An arginine in the C-terminal helix of the putative pterin-4-alpha-carbinolamine dehydratase from Mycobacterium leprae marked the site, where loops from both chains of an antibody Fv met around it. All structures and outcomes below were predicted by computation, and none was measured in an experiment.

Target sequence: MTVLTDEQVDAALLDLNDWKHTDGALCRSIKFPTFLAGIDAVCRVAEHAETKDHHPDIDIRYRTVTFILVTHYADGITKKDITMARDIDRLIGD

Starting Fv: VH: QITLKESGPTLVKPTQTLTLTCTFSGFSLGTDPVIISWIRQPPGKALEWLALIFLMGSKKNNPSLKSRLTVTKDTSKNQVVLTMTNMDPVDTATYYCAREDVTLGLDYWGQGTLVTVSS VL: DIQMTQSPSSLSTSVGDRVTITCRASQGIRNGLAWYQQKPGKAPKLLIYEASSLRSGVASRFSGSGSGTDFTFTISSLQPEDVATYFCQQYQKYPVTFGQGTKLEIK

Computed backbone of the complex, before any changes:
Amino acid sequence: MTVLTDEQVDAALLDLNDWKHTDGALCRSIKFPTFLAGIDAVCRVAEHAETKDHHPDIDIRYRTVTFILVTHYADGITKKDITMARDIDRLIGD
Amino acid sequence: QITLKESGPTLVKPTQTLTLTCTFSGFSLGTDPVIISWIRQPPGKALEWLALIFLMGSKKNNPSLKSRLTVTKDTSKNQVVLTMTNMDPVDTATYYCAREDVTLGLDYWGQGTLVTVSS
Amino acid sequence: DIQMTQSPSSLSTSVGDRVTITCRASQGIRNGLAWYQQKPGKAPKLLIYEASSLRSGVASRFSGSGSGTDFTFTISSLQPEDVATYFCQQYQKYPVTFGQGTKLEIK
Repeated sequence: MTVLTDEQVDAALLDLNDWKHTDGALCRSIKFPTFLAGIDAVCRVAEHAETKDHHPDIDIRYRTVTFILVTHYADGITKKDITMARDIDRLIGD
Repeated sequence: QITLKESGPTLVKPTQTLTLTCTFSGFSLGTDPVIISWIRQPPGKALEWLALIFLMGSKKNNPSLKSRLTVTKDTSKNQVVLTMTNMDPVDTATYYCAREDVTLGLDYWGQGTLVTVSS
Repeated sequence: DIQMTQSPSSLSTSVGDRVTITCRASQGIRNGLAWYQQKPGKAPKLLIYEASSLRSGVASRFSGSGSGTDFTFTISSLQPEDVATYFCQQYQKYPVTFGQGTKLEIK
């Protein structure tokens, strides 16, 4: 498992426009039209995270859900985080 | 070995409700985090995605068909059910269920069932 | 909704020829695109996912490329068993949408 450099993360983010590199993690916040729509999205992401054995931190503030990705045991951002960010975007499916 | 099979009526009259069942083997709706989608194909035409359902019950419907579609699951029977109201001859199509994967797209399909809507 | 426009709608060519089919998305879909083969009376079969990745068990003569809005599917050397309709599908955004298909025949 290889920790990506900041340059590699920034390059990957060119294809992940809704994600930011913040405080050593990838972060995306989404404001949903209803609280239950946000919970529903969290459930879809949780199901997928279990299949990949790679789990975002999830912060829920009413209708705003923030997904936070970092590989804790590697102490950095890895390809698993980049792949999960793409997967989350598809699961949200705007 | 993963298999999906559609079952239900092959002839429906206009205004009636269509109910189709997708039965699975090789994975469990009760425990496996999978996405099941319904897709249709009118004769000689493009495929149209109808709806999907997640393990925990999250659902999405094609907005063009919005209130006509209901998708439910019965985990004890390993089945997903599509209900489509107010059928019309333009809804004549082969109906497929398929497993949807975030990475692969639609990786396993049922054989499909032709539903004809006519008087 | 993201429209997928495929070209050509039909194609007739010879065994051993290189076949190229294109698919254009009305909005950017990154690499969230798959290619399917469908033979008459049969369900579609997934060949290519994420624009360029070959599904396990699919012959190496099939390939895909592209990202964003413009995508290409290639059969490097057409075989008799490749007679089918081919179509693309985007799965980056809901609703999932399909190209209208390309009917491939042998002369």

Numbering is sequential along each chain. The arginine, target R90, was surrounded by heavy-chain V102 and light-chain N31, E50, Y91 and Q92, while heavy-chain CDR-H2 lay along another helix bearing target R44 and E47.

Heavy-chain L55S slightly improved predicted binding and became the current lead. Leucine had hydrogen-bonded to target E47 through its backbone, whereas serine used its hydroxyl, plausibly a better neighbour for a carboxylate. Heavy-chain M56 also gained packing against target R44.

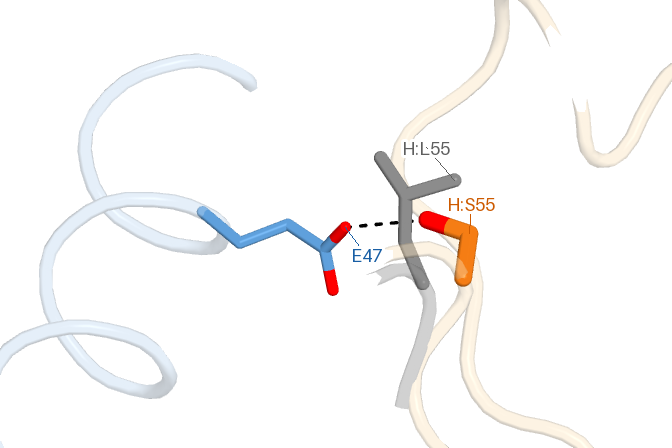
Heavy-chain L55S beside target E47, with the old side chain gray, the new one orange and the target blue. Each close-up shows one of several predicted models, with close polar atoms joined by dashes; some don't hold up in repeat predictions, and the text doesn't count them.

Heavy-chain M56Q left predicted binding unchanged and was not kept. Glutamine still lay against target E47 but lacked methionine's backbone hydrogen bond to it and its packing on target C43 and R44. Those contacts appeared dispensable here.

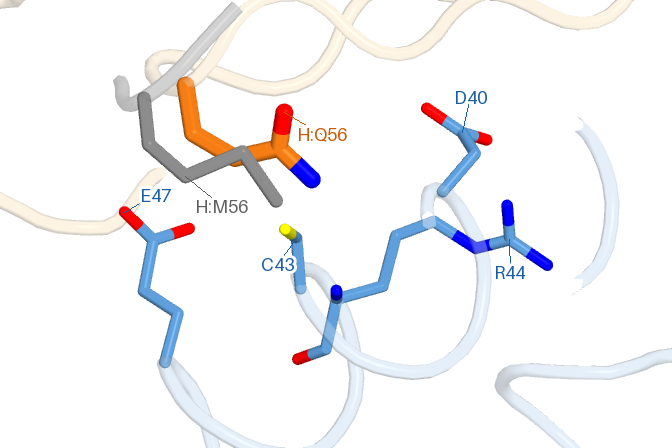
Heavy-chain M56Q with target D40, C43, R44 and E47.

With heavy-chain S58Q+T103N and light-chain G32L, predicted binding was greatly reduced. Heavy-chain S58 had hydrogen-bonded to target D40 and rested against R44, while the other two positions only grazed target R90. The variant could not be placed reliably, so crowding by the larger side chains remained a conjecture.

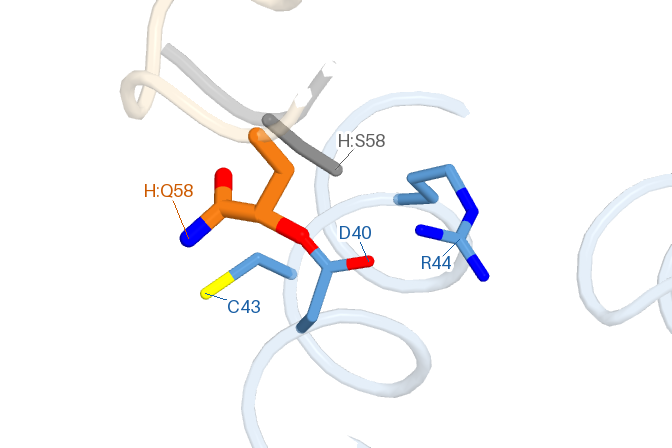
Heavy-chain S58Q with target D40, C43 and R44.

Heavy-chain P33T+M56N with light-chain K93S also reduced predicted binding sharply. The proline had packed against target E47 and T51, the methionine against C43, R44 and E47, and the lysine against D94. No dependable complex emerged. Losing proline's rigidity and nonpolar surface may have mattered, but no change was isolated.

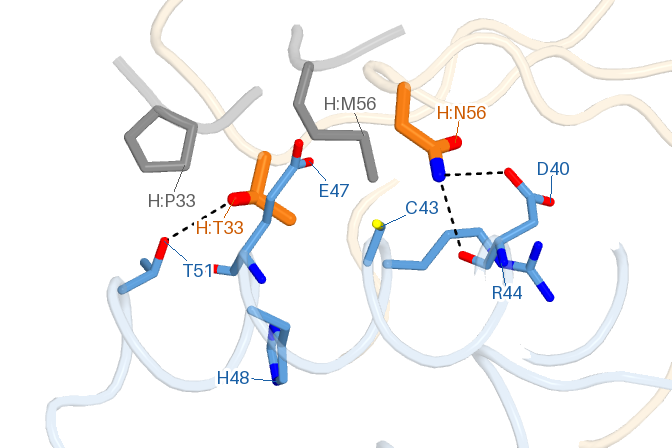
Heavy-chain P33T+M56N with target C43, R44, E47 and T51.

Predicted binding was unchanged by heavy-chain S55Y with light-chain N31E+K93Y, and the current lead stood.

Heavy-chain Y55 packed against target E47 and bonded to it through the backbone, while light-chain Y93 gave up the contact with target D94. Light-chain E31 exchanged a hydrogen bond to target R90 for a salt bridge with R86, but sat near the like-charged D15. Salt bridges gained elsewhere may have balanced the losses.

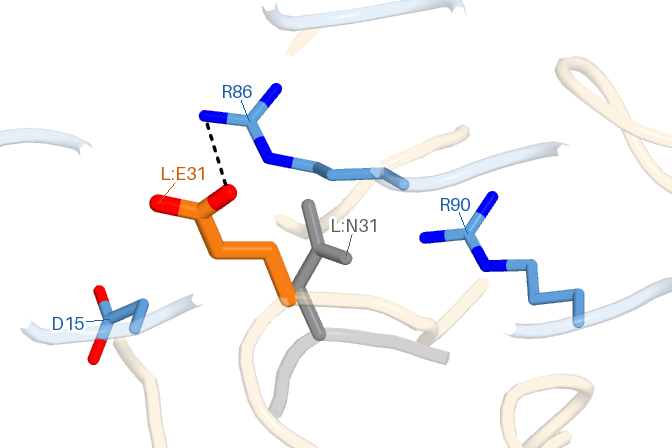
Light-chain N31E with target D15, R86 and R90.

Heavy-chain F54M with light-chain R30Y+E50Y reduced predicted binding. The methionine only brushed target R44 and L91, against which the phenyl ring had packed. The tyrosines found contacts around target R86 but forfeited the salt bridges from light-chain R30 to target D89 and from light-chain E50 to target R90. The Fv shifted, suggesting that the ring, the charges or both had held it in register.

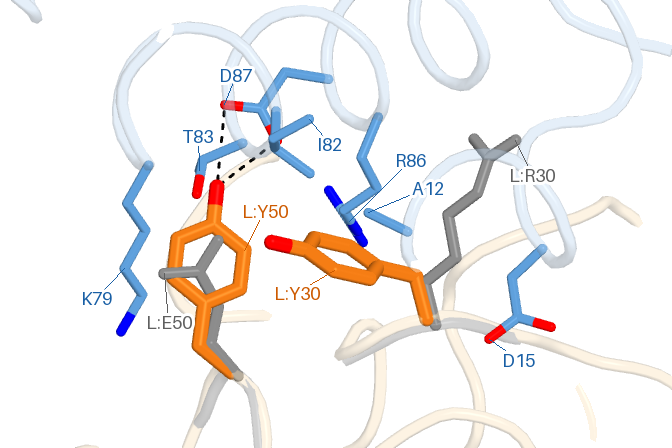
Light-chain R30Y+E50Y with target D15, I82, T83, R86 and D87, the old binder overlaid on the new pose.

Heavy-chain M56L with light-chain R30K+V96Q improved predicted binding, and all three changes were carried forward. Heavy-chain L56 retained the packing and backbone bond to target E47. Light-chain K30 preserved arginine's contacts with target D15 and D89 and added a hydrogen bond to N17, consistent with a cation suiting this acidic patch. Light-chain Q96 made no lasting contact, and heavy-chain S55 now bonded to target E47 through its backbone. The gain could not be assigned to one change.

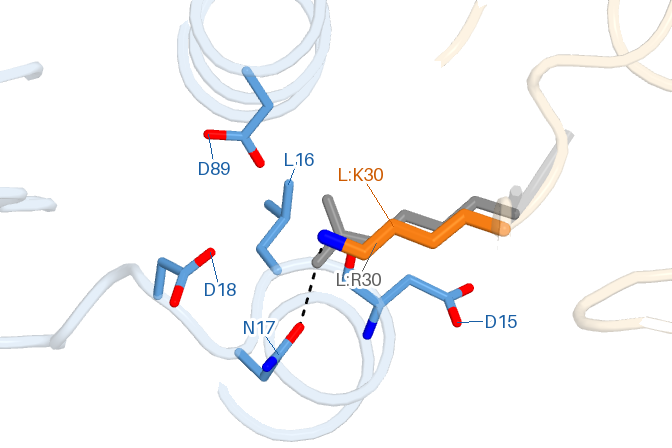
Light-chain R30K with target D15, N17 and D89.

When light-chain N31E was made alone, predicted binding was reduced. The hydrogen bond to target R90 disappeared, and the carboxylate approached target D15, this time without a compensating bridge to R86. Light-chain K30 also lost its salt bridge with target D89. Charge repulsion was a likely cause.

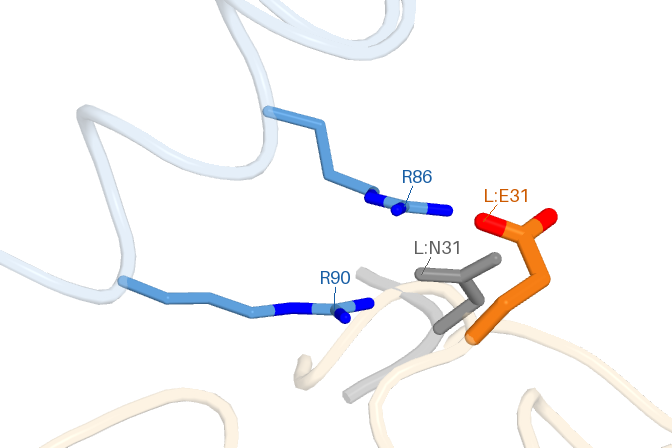
Light-chain N31E with target R86 and R90.

Heavy-chain G30A+K60E with light-chain N31S improved predicted binding, and this variant became the current lead. Heavy-chain K60 had placed a positive charge beside target R44; glutamate instead packed against that arginine and formed a salt bridge, while the heavy-chain K59 backbone also bonded to it. Heavy-chain D101 gained a bridge to target K52. Heavy-chain A30 made no stable contact, and light-chain S31 relinquished the bond to target R90. The charge reversal was the most plausible contributor, although it was not tested alone.

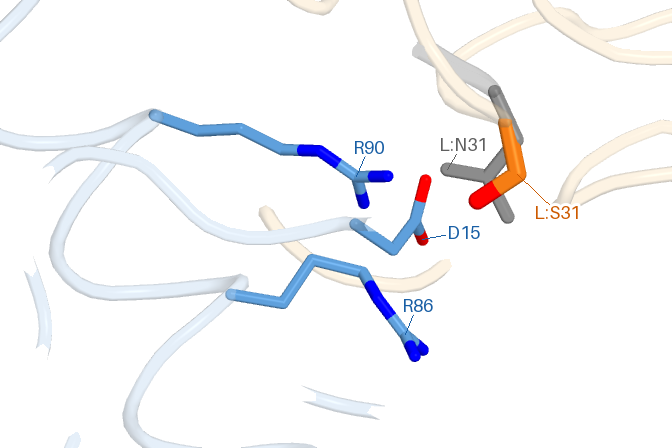
Light-chain N31S with target D15, R86 and R90.

Heavy-chain P33Y+E60K with light-chain K93R probably reduced predicted binding. The tyrosine extended proline's packing to target E50, while light-chain R93 only skimmed target G93 and D94. Restoring heavy-chain K60 replaced the salt bridge to target R44 with like charges, and the hydrogen bonds from heavy-chain S58 and K59 to that arginine vanished. This fitted a preference for an acid there.

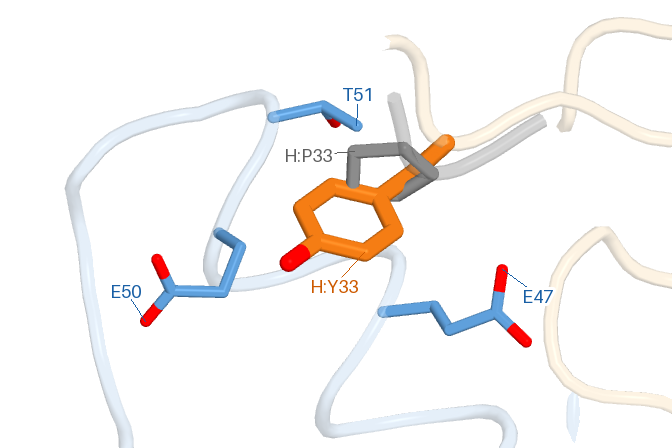
Heavy-chain P33Y with target E47, E50 and T51.

After light-chain E50W, predicted binding was reduced. Glutamate had bridged target R86 and R90, despite lying near D87. Tryptophan packed against both arginines but could not neutralize them, and a new bridge from heavy-chain E100 to target R90 apparently did not compensate. Some CDR-H2 packing was lost too.

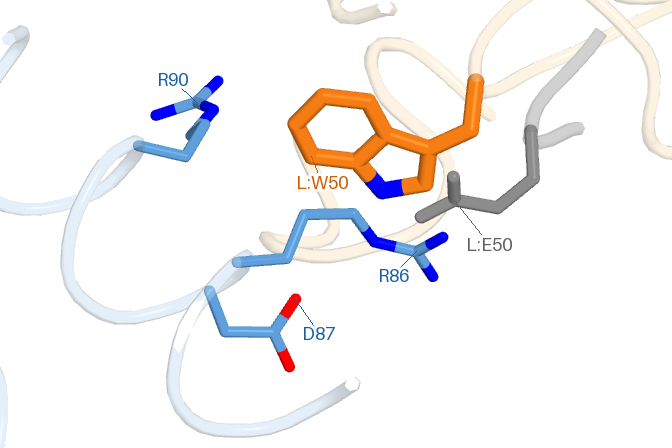
Light-chain E50W with target R86, D87 and R90.

Light-chain R55Y gave slightly improved predicted binding and was retained. Neither residue touched the target consistently, so the contacts did not explain the gain.

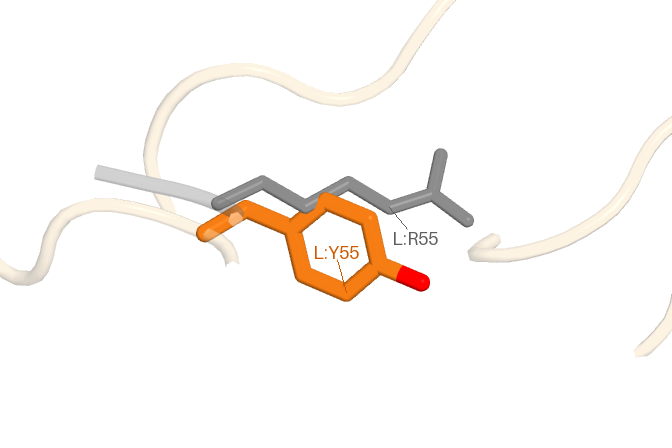
Light-chain R55Y, with no target residue close enough to be drawn.

With light-chain K93R alone, predicted binding was unchanged, and lysine stayed. Arginine reached target D94, whereas lysine had no persistent contact in the current lead, but heavy-chain P33 lost its packing on target T51. The added contact brought no evident net benefit.

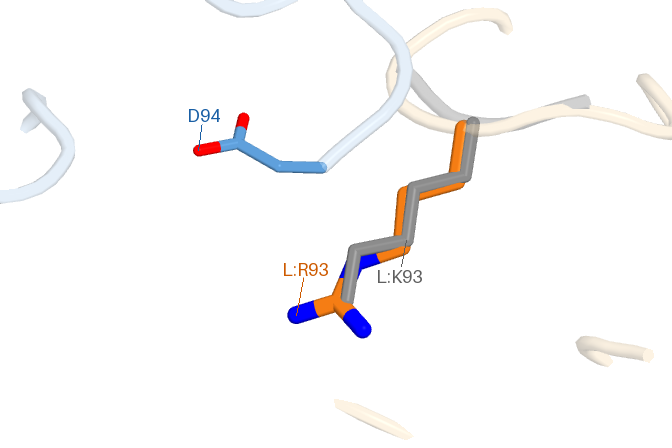
Light-chain K93R with target D94.

Light-chain Q92W slightly reduced predicted binding. Glutamine's hydrogen bond to target R90 gave way to packing across R86, D89 and R90, and light-chain S31 lost a bond it had by then formed with target D15. The broader surface seemed an imperfect substitute for a directed polar contact.

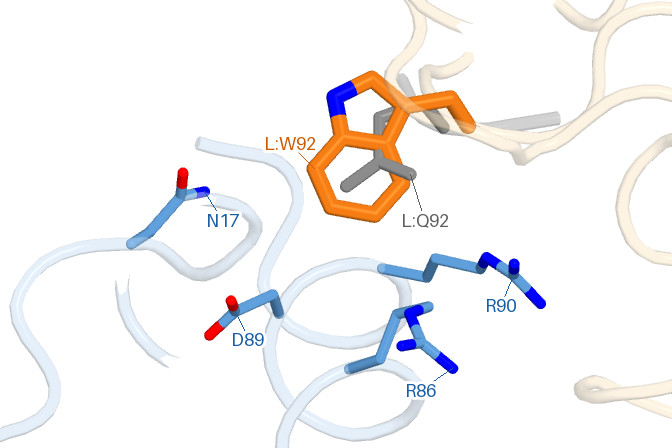
Light-chain Q92W with target N17, R86, D89 and R90.

Combining heavy-chain E60Y+T103E with light-chain Q92W greatly reduced predicted binding. Heavy-chain Y60 scarcely reached target R44, and the salt bridge was gone. Heavy-chain E103 traded a hydrogen bond to target D87 for a bridge to target K52, which heavy-chain D101 lost. The tryptophan again packed on target R90 without bonding. Since it had cost little alone, the heavy-chain changes or their interplay with it probably explained most of the drop.

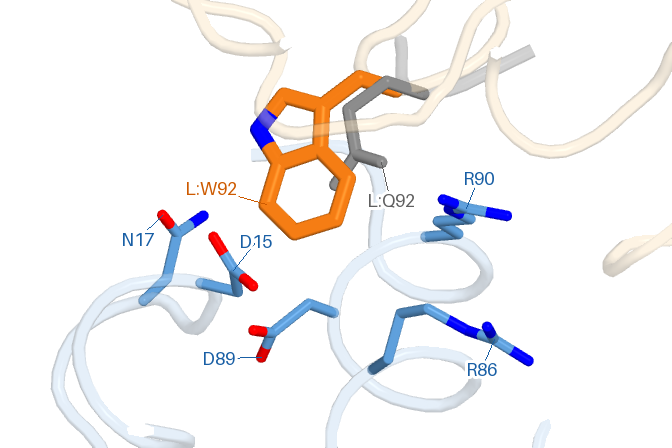
Light-chain Q92W with target D15, N17, R86, D89 and R90.

Heavy-chain T103Y left predicted binding unchanged and was not adopted. Tyrosine leaned on target R86 in place of threonine's hydrogen bond to D87. That bond thus looked replaceable, which pointed to the lost bridge to target R44 or the added acid as likelier causes of the preceding drop.

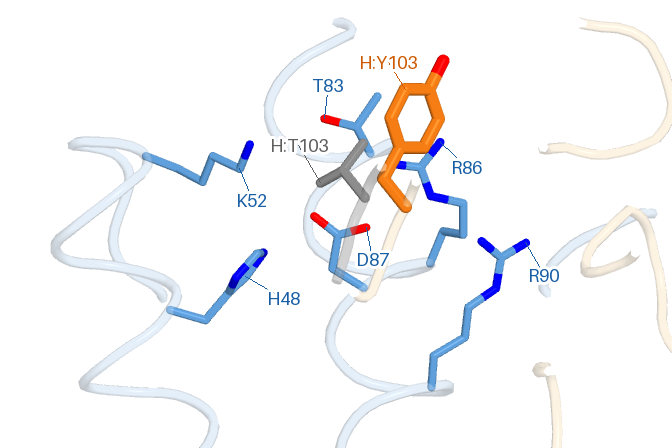
Heavy-chain T103Y with target K52, R86, D87 and R90.

The best design overall carried heavy-chain G30A+L55S+M56L+K60E and light-chain R30K+N31S+R55Y+V96Q. Its predicted binding was greatly improved over the start, and its interface was modelled with confidence.

Final Fv: VH: QITLKESGPTLVKPTQTLTLTCTFSGFSLATDPVIISWIRQPPGKALEWLALIFSLGSKENNPSLKSRLTVTKDTSKNQVVLTMTNMDPVDTATYYCAREDVTLGLDYWGQGTLVTVSS VL: DIQMTQSPSSLSTSVGDRVTITCRASQGIKSGLAWYQQKPGKAPKLLIYEASSLYSGVASRFSGSGSGTDFTFTISSLQPEDVATYFCQQYQKYPQTFGQGTKLEIK

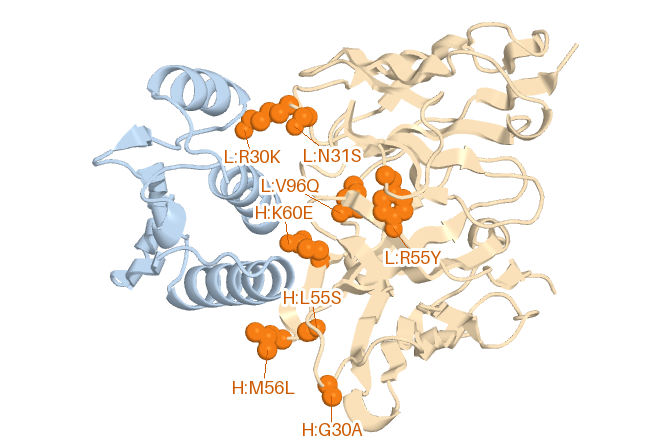
The final complex, with the target pale blue, the binder pale orange and side chains that differ from the start as orange spheres.

Taken together, the predictions favored acids facing the target's arginines: heavy-chain E60 at target R44, and light-chain E50 at target R86 and R90. Around target R90 they favored a hydrogen-bonding light-chain Q92, alongside packing from heavy-chain V102 and light-chain Y91, which were never varied. Along target C43 to T51, the best design used nonpolar heavy-chain P33, F54 and L56 and small, polar heavy-chain S55 and S58, while a cation at light-chain position 30 suited the region of target D15.

The predictions disfavored an acid at light-chain position 31 and tryptophan at light-chain positions 50 and 92. On the weaker evidence of combined changes, they also disfavored lysine or tyrosine at heavy-chain position 60 and replacement of heavy-chain P33, F54 or S58. Aromatic bulk in place of a salt bridge or hydrogen bond never improved predicted binding.